Nanobody substitutions against an Asgard ArsR family regulator

The target is an ArsR family transcriptional regulator from the Asgard group, possibly just one domain of it.

Target sequence: MSETWTAIPLRNLIVSILRKRHGVILNDELNRAVRKEWGKEPSRSEMNAALMQLEINGIVHVSQITKTKRRIEIIKDGLEFLAVDED

Starting nanobody, numbered sequentially along the chain: QVQLQESGGGLVQAGGSLRLSCAASGIISSSHSMAWYRQTPGKQRERIAIILSYDRTYYVDSVKGRFTISRDDAKNTMYLQMNSLIPEDTAVYYCNLRELRRRRLNQFWGRGTQVTVSS

The predicted pose of the binder on its target:
Amino acid sequence: MSETWTAIPLRNLIVSILRKRHGVILNDELNRAVRKEWGKEPSRSEMNAALMQLEINGIVHVSQITKTKRRIEIIKDGLEFLAVDED
Amino acid sequence: QVQLQESGGGLVQAGGSLRLSCAASGIISSSHSMAWYRQTPGKQRERIAIILSYDRTYYVDSVKGRFTISRDDAKNTMYLQMNSLIPEDTAVYYCNLRELRRRRLNQFWGRGTQVTVSS
Repeated sequence: MSETWTAIPLRNLIVSILRKRHGVILNDELNRAVRKEWGKEPSRSEMNAALMQLEINGIVHVSQITKTKRRIEIIKDGLEFLAVDED
Repeated sequence: QVQLQESGGGLVQAGGSLRLSCAASGIISSSHSMAWYRQTPGKQRERIAIILSYDRTYYVDSVKGRFTISRDDAKNTMYLQMNSLIPEDTAVYYCNLRELRRRRLNQFWGRGTQVTVSS
């Protein structure tokens, strides 16, 4: 019997990694952690899309530190923010 | 404490254009995100456009290509350019600002401005 393995959606994996890293990570370290768990490094487009959706939904904040470094941090009570917005 | 004030709403014929403005009473910066919501009677309030920190934008499909969100931080003002308006765009439009403090998002809302698109 083959085990049907479905990759964790990139958005969910990003949140999982952030929780393990005390809620903060730089983009290069995030890419490496995703590659380790996802089995491949996400494309720039895949990563940007996932992060944008998390930002739109109030789950993460992304700040630009340098031209090539971004800081990604989880927003405390992000799920409560989404609940308020549904009104 | 931030107060938001919308302006630019009104009555317009289908196919026309309007530009909404949202003035903030406090200093805003590129680290804030701001959004436009709209609501019709009996429906949930819908976020239609957002401008995230560092000017990254997102639009719902129903307005993409017709509406453009922008901001002028020097004037503490956000805009919504609304082109090719249709009657289904008739709604109260609300300005929203998100401020991140200590990993908590605080939201601030304007009082809303009516947009009515006649056929």

All structures and binding effects here are inferred by computation, not observed in experiments.

1. H32N, in CDR1, is predicted to be neutral. Neither histidine nor asparagine keeps up a contact with the target, so there is little to gain or lose. The starting sequence remains the working design, meaning the best so far and the basis for the next trial.

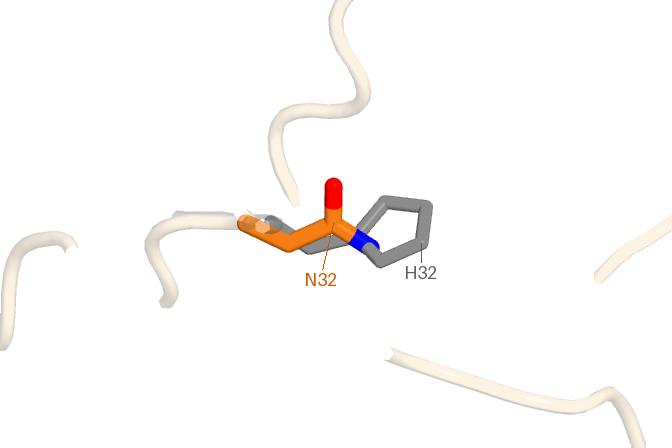
H32N, with no target residue near enough to draw; close-ups show the old side chain in gray, the new one in orange and target residues in blue. Each close-up shows one of several predicted models, with close polar atoms joined by dashes; the text goes by what most predictions agree on, which may be fewer bonds.

2. Y54L/Y58S, both in CDR2, is predicted to stabilize the complex. Tyr54 only grazes the target's Val62, Ser63 and Gln64, whereas Leu54 settles against its Gln64 and Arg70, whose side chains have methylene stretches that can suit a leucine. Ser58 gives up the tyrosine's packing against target Ile56 and merely brushes that residue and Met52. Leu54 is the more obvious source of the gain, but the two are not separated here. Both enter the working design.

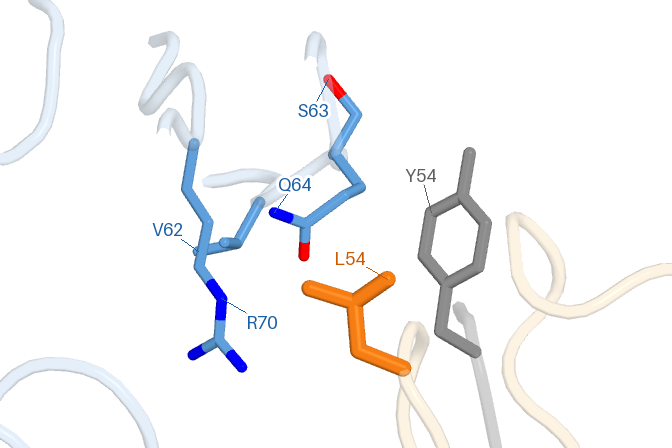
Y54L beside target Val62, Ser63, Gln64 and Arg70.

3. With L100F in CDR3, predicted affinity increases. Leu100 lies against the target's His61 and Ile75, and phenylalanine keeps both contacts while also reaching Glu73. The broader ring probably covers this strand surface more fully. Its CDR3 neighbors gain packing too: Arg103 with target Lys76, and Leu105 and Gln107 with target Phe81. Phe100 is carried forward.

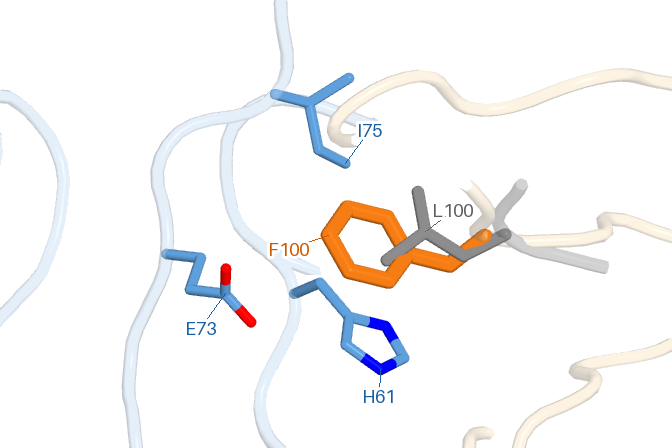
L100F with target His61, Glu73 and Ile75.

4. R103G, in CDR3, is predicted to be strongly deleterious. Arg103 forms a salt bridge with target Glu73, hydrogen bonds to the backbone of Gly23, and meets Lys76 through both packing and a backbone-to-backbone hydrogen bond. The glycine variant cannot be placed on the target with confidence. Removing the side chain and making the loop more flexible probably costs an anchor, and the working design keeps Arg103.

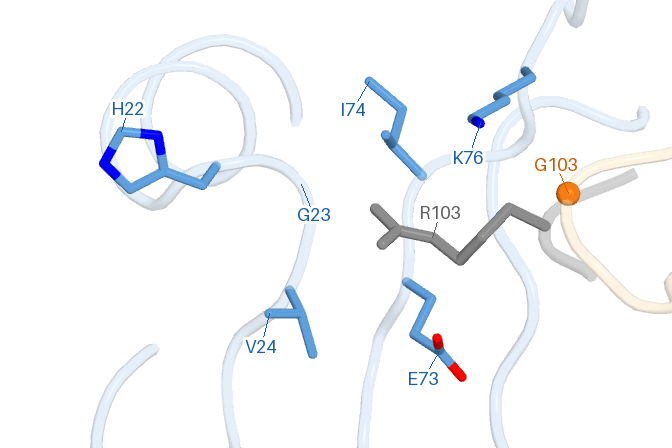
R103G laid onto the earlier design's pose, near target Gly23, Glu73 and Lys76.

5. The CDR3 pair R98F/F100N is a much poorer predicted binder. In the working design, Arg98 hydrogen bonds to the backbone of the target's Glu55 and Ile56 and leans on its Phe81, while Phe100 covers His61, Glu73 and Ile75. The variant has no reliable binding arrangement. Putting a small polar residue in place of the ring at 100 is a plausible cause, but the new bulk at 98 could matter too. Neither is kept.

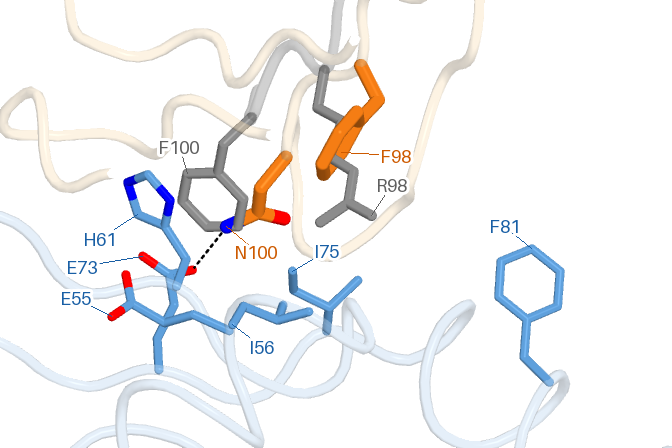
R98F and F100N among target Glu55, Ile56, His61, Glu73, Ile75 and Phe81.

6. L54T, in CDR2, is predicted to destabilize the complex severely. Leu54 rests against target Arg70, and with threonine the model no longer settles on a dependable pose. Threonine is shorter, more polar and branched close to the backbone, so it may fail to reach the surface that leucine covers. Leu54 stays.

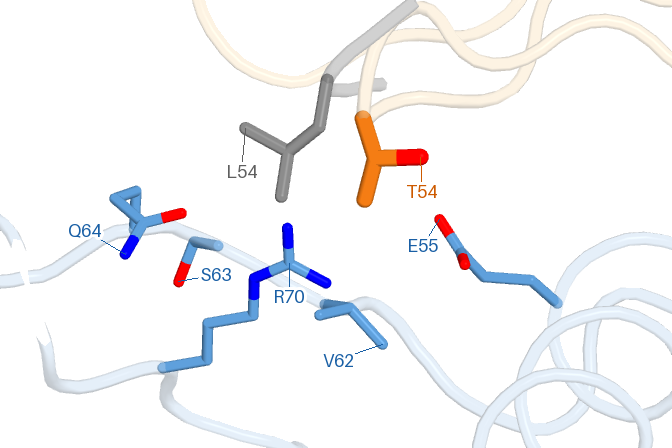
L54T overlaid on the earlier design's pose, with target Val62, Gln64 and Arg70.

7. S58Y/F100L, which restores a starting residue in each of CDR2 and CDR3, is predicted to bind far more weakly. Tyr58 regains its packing against target Ile56, but Leu100 touches only His61, losing the ring's contacts with Glu73 and Ile75. This agrees with the benefit of phenylalanine in trial 3. Whether Tyr58 adds to the loss is unresolved, but it does not make up for it. The working design is unchanged.

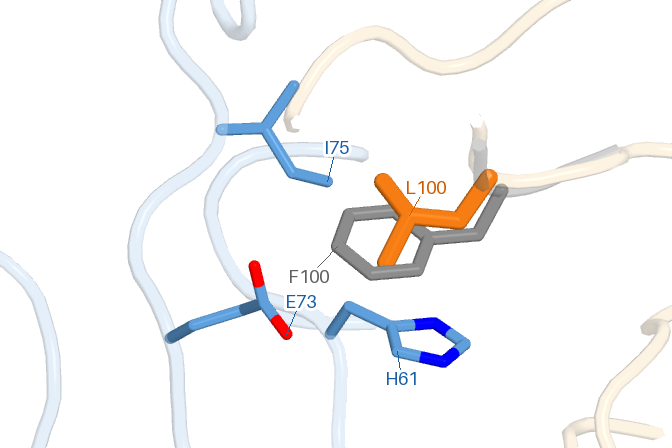
F100L beside target His61, Glu73 and Ile75.

8. L105V, in CDR3, leaves predicted affinity about the same. Valine sits against the target's Ile75 and Phe81 just as leucine does, suggesting that this hydrophobic patch accepts either size of aliphatic side chain. With no clear gain, the working design retains Leu105.

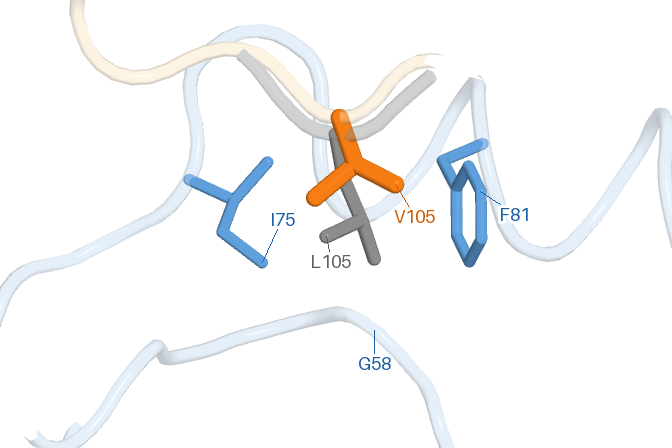
L105V with target Gly58, Ile75 and Phe81.

9. For R98Y in CDR3, predicted affinity decreases sharply. Tyrosine keeps the contact with target Phe81 but loses arginine's hydrogen bonds to the backbone of Glu55 and Ile56, and the nanobody's framework Arg47 picks up a bond to the Ile56 backbone. The lost bonds may contribute, or a rigid ring may simply fit poorly where a flexible chain did. The substitution is dropped.

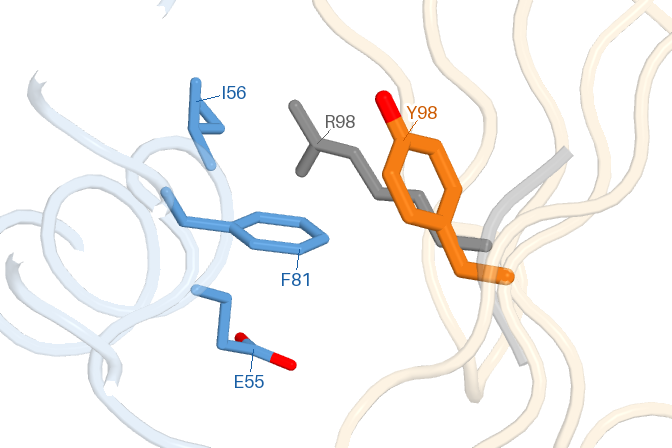
R98Y near target Glu55, Ile56 and Phe81.

10. S31I/L105V, in CDR1 and CDR3, is predicted to bind more tightly. Ile31, like the serine, only skims target His61, and Val105 keeps the contacts with Ile75 and Phe81. The larger change is at the nanobody's His32, which now lies against target Glu55 and His61 and hydrogen bonds to the Glu55 backbone, while Arg98 loses its own bond there. Since L105V alone was neutral, Ile31 probably drives the gain, perhaps by repositioning CDR1, though it may need Val105 to do so. Both join the working design.

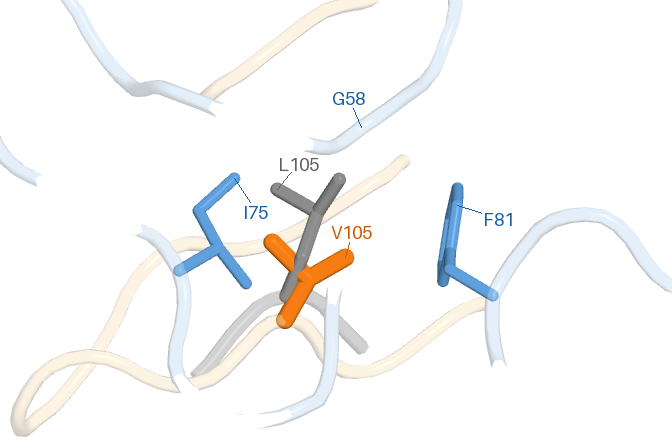
L105V against target Gly58, Ile75 and Phe81.

11. L54D/R103F, spanning CDR2 and CDR3, is predicted to be highly deleterious. Leu54 had been resting on target Arg70, and Arg103 engaging His22, Gly23, Glu73 and Lys76; the variant yields no trustworthy pose. Aspartate might in principle pair with Arg70, but it lacks leucine's nonpolar surface, and phenylalanine cannot form a salt bridge with Glu73. Both positions have proved sensitive on their own, so either could be responsible. Neither substitution is adopted.

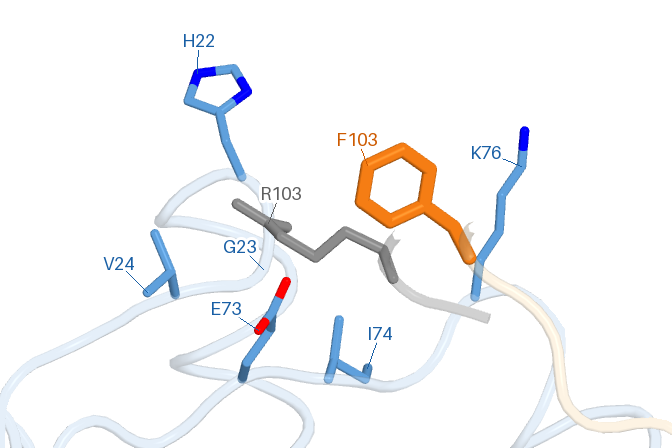
R103F with target His22, Gly23, Glu73 and Lys76.

12. L52F, in CDR2, gives a poorer predicted binder. Phenylalanine touches the same target helix residues as leucine, namely Met52, Glu55 and Ile56, but the nanobody's Arg56 loses its packing against Met52. The larger ring may crowd a site that leucine already fills, although the contacts alone show little difference. The working design keeps Leu52.

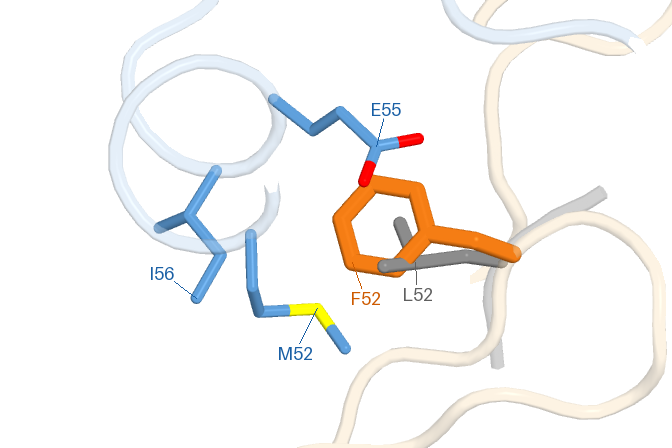
L52F against target Met52, Glu55 and Ile56.

13. H32N, now tried with CDR1 engaging the target, is again predicted to be neutral. His32 lies against target Glu55 and His61, hydrogen bonding to the backbone of the first and also to the second. Asparagine loses the packing, keeps a bond to His61 and shifts its backbone bond to Val60, while the nanobody's Ser30 adds a bond to His61. One polar network seems to stand in for the other, and His32 is retained.

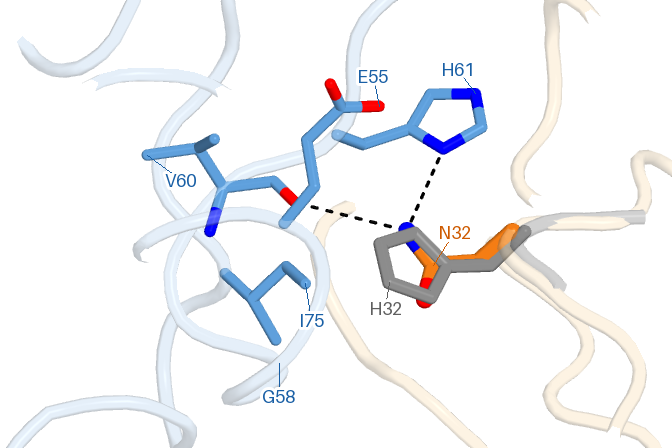
H32N among target Glu55, Val60 and His61.

14. R98D, in CDR3, makes no appreciable difference to predicted affinity. Arg98 hydrogen bonds to the backbone of target Ile56 and touches Phe81, whereas aspartate makes no lasting contact. Arginine's contacts are therefore apparently dispensable in this design. The loss with tyrosine in trial 9 may reflect its bulk, or a greater reliance on Arg98 before His32 engaged the target. Arg98 stays in the working design.

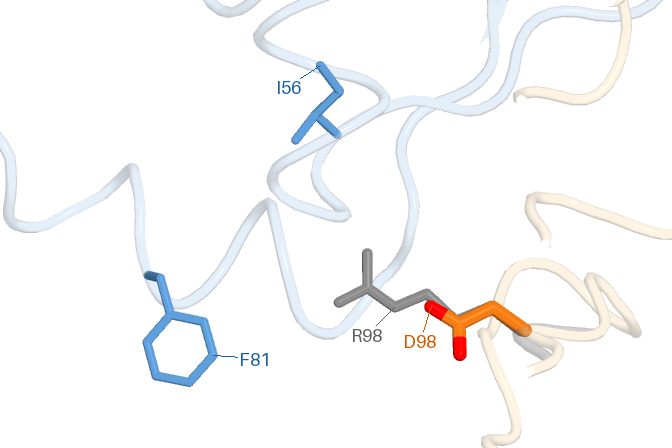
R98D near target Ile56 and Phe81.

15. S53G/R103T, in CDR2 and CDR3, is predicted to destabilize the complex greatly. Ser53 hydrogen bonds to the backbone of target Val62, and Arg103 ties together His22, Gly23, Glu73 and Lys76. With both replaced, the model finds no convincing placement. Threonine has neither the reach nor the charge of arginine, which could be enough to explain the loss, so the cost of Gly53 remains unknown. The pair is discarded.

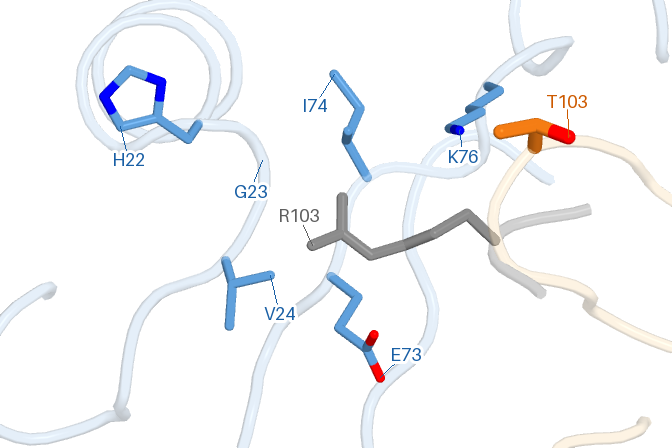
R103T superposed on the earlier design's pose, with target His22, Gly23, Glu73 and Lys76.

16. With R56I/F100L, in CDR2 and CDR3, predicted affinity decreases. Ile56 of the nanobody still touches target Met52 but loses arginine's salt bridge with Glu55, while also removing a positive charge from beside target Arg70. Leu100 again contacts only His61. Elsewhere, the nanobody's Leu54 gains target Val62 and its Leu52 loses Met52. Trial 3 suggests that removing Phe100 could account for the decline, leaving the effect of R56I uncertain. Neither is carried forward.

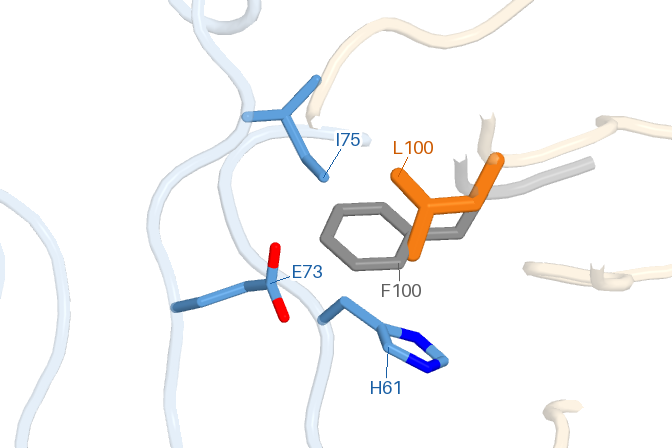
F100L next to target His61, Glu73 and Ile75.

17. R104E, in CDR3, is predicted to be neutral despite reversing the charge. Arg104 forms a salt bridge with target Asp77, glutamate forms one with the adjacent Lys76, and both lie against Lys76. This target loop offers a partner of each sign, which probably explains the even trade. The working design keeps Arg104.

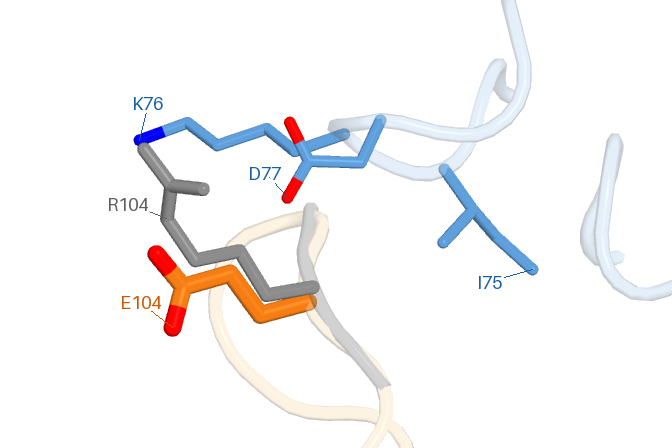
R104E with target Ile75, Lys76 and Asp77.

18. L52G/R98T, in CDR2 and CDR3, is a far poorer predicted binder. Leu52 had covered the target's Met52, Glu55 and Ile56, and Arg98 had contacted Ile56 and Phe81; the variant's position on the target is now uncertain. Because aspartate was tolerated at 98, stripping the leucine from the helix face is the likelier cause, though threonine was not tried alone. Both are left out.

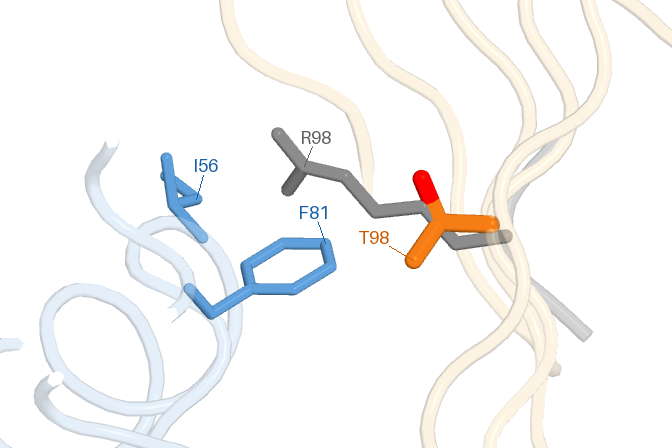
R98T placed on the earlier design's pose, near target Ile56 and Phe81.

19. R56L/T57G, both in CDR2, is predicted to bind much more weakly. Leu56 keeps the contact with target Met52 but not the salt bridge with Glu55, and Gly57 loses threonine's faint touch on Met52. The nanobody's Ser53 gains a hydrogen bond to Glu55 and Leu54 reaches Val62, while Arg98 loses its bond to the target's Ile56 backbone. The missing salt bridge, a looser loop or both could be responsible. The working design stands.

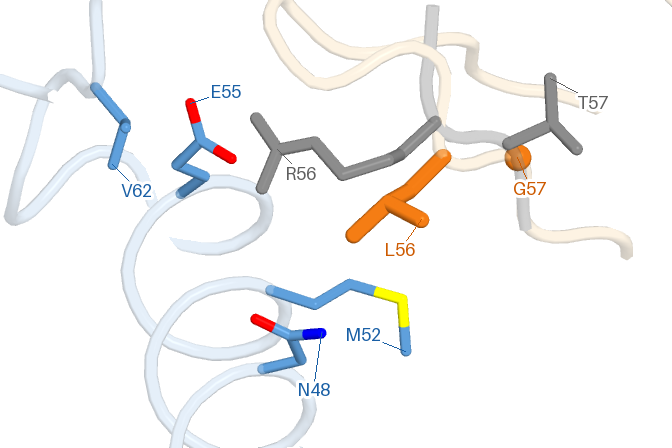
R56L and T57G with target Asn48, Met52, Glu55 and Val62.

The best design overall is the one from trial 10, carrying S31I/Y54L/Y58S/L100F/L105V. It is a far better predicted binder than the start, and its interface is modelled with confidence.

Final sequence: QVQLQESGGGLVQAGGSLRLSCAASGIISSIHSMAWYRQTPGKQRERIAIILSLDRTSYVDSVKGRFTISRDDAKNTMYLQMNSLIPEDTAVYYCNLREFRRRRVNQFWGRGTQVTVSS

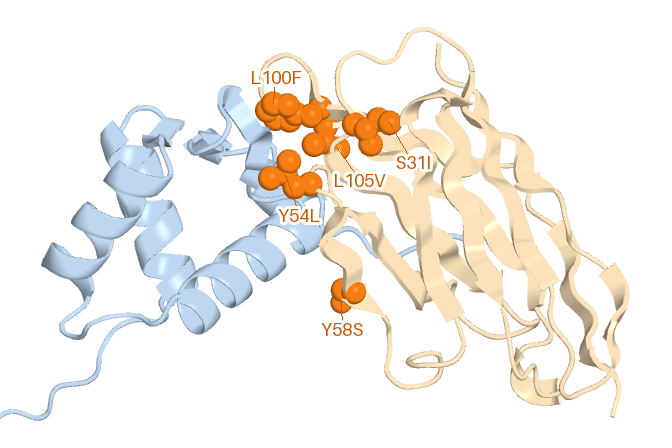
The final complex, with the target in pale blue, the nanobody in pale orange and side chains that differ from the start as orange spheres.

In CDR3, the predictions favor an aromatic ring at 100 to cover the target's His61, Glu73 and Ile75, and a long, positive arginine at 103 to pair with Glu73 and reach the loop around His22. Leucine or valine at 105 suits the target's Ile75 and Phe81. In CDR2, they favor leucine at 52 against the target's Met52, Glu55 and Ile56 helix face, and leucine at 54 against its Arg70. Ser53, bonded to the target's Val62 backbone, and Arg56, paired with its Glu55, look worth keeping, although neither was changed alone. The same caution applies to Ser58, which arrived with Leu54.

In CDR1, the predictions favor isoleucine at 31, probably for an indirect effect, and a hydrogen-bonding residue at 32, either histidine or asparagine, facing target His61. Position 104 takes either charge, and 98 accepts aspartate as well as arginine. They disfavor aromatic rings at 52 and 98, short polar residues at 54, a smaller side chain at 100, and replacing Arg103, which came with a large predicted loss in every variant that did so.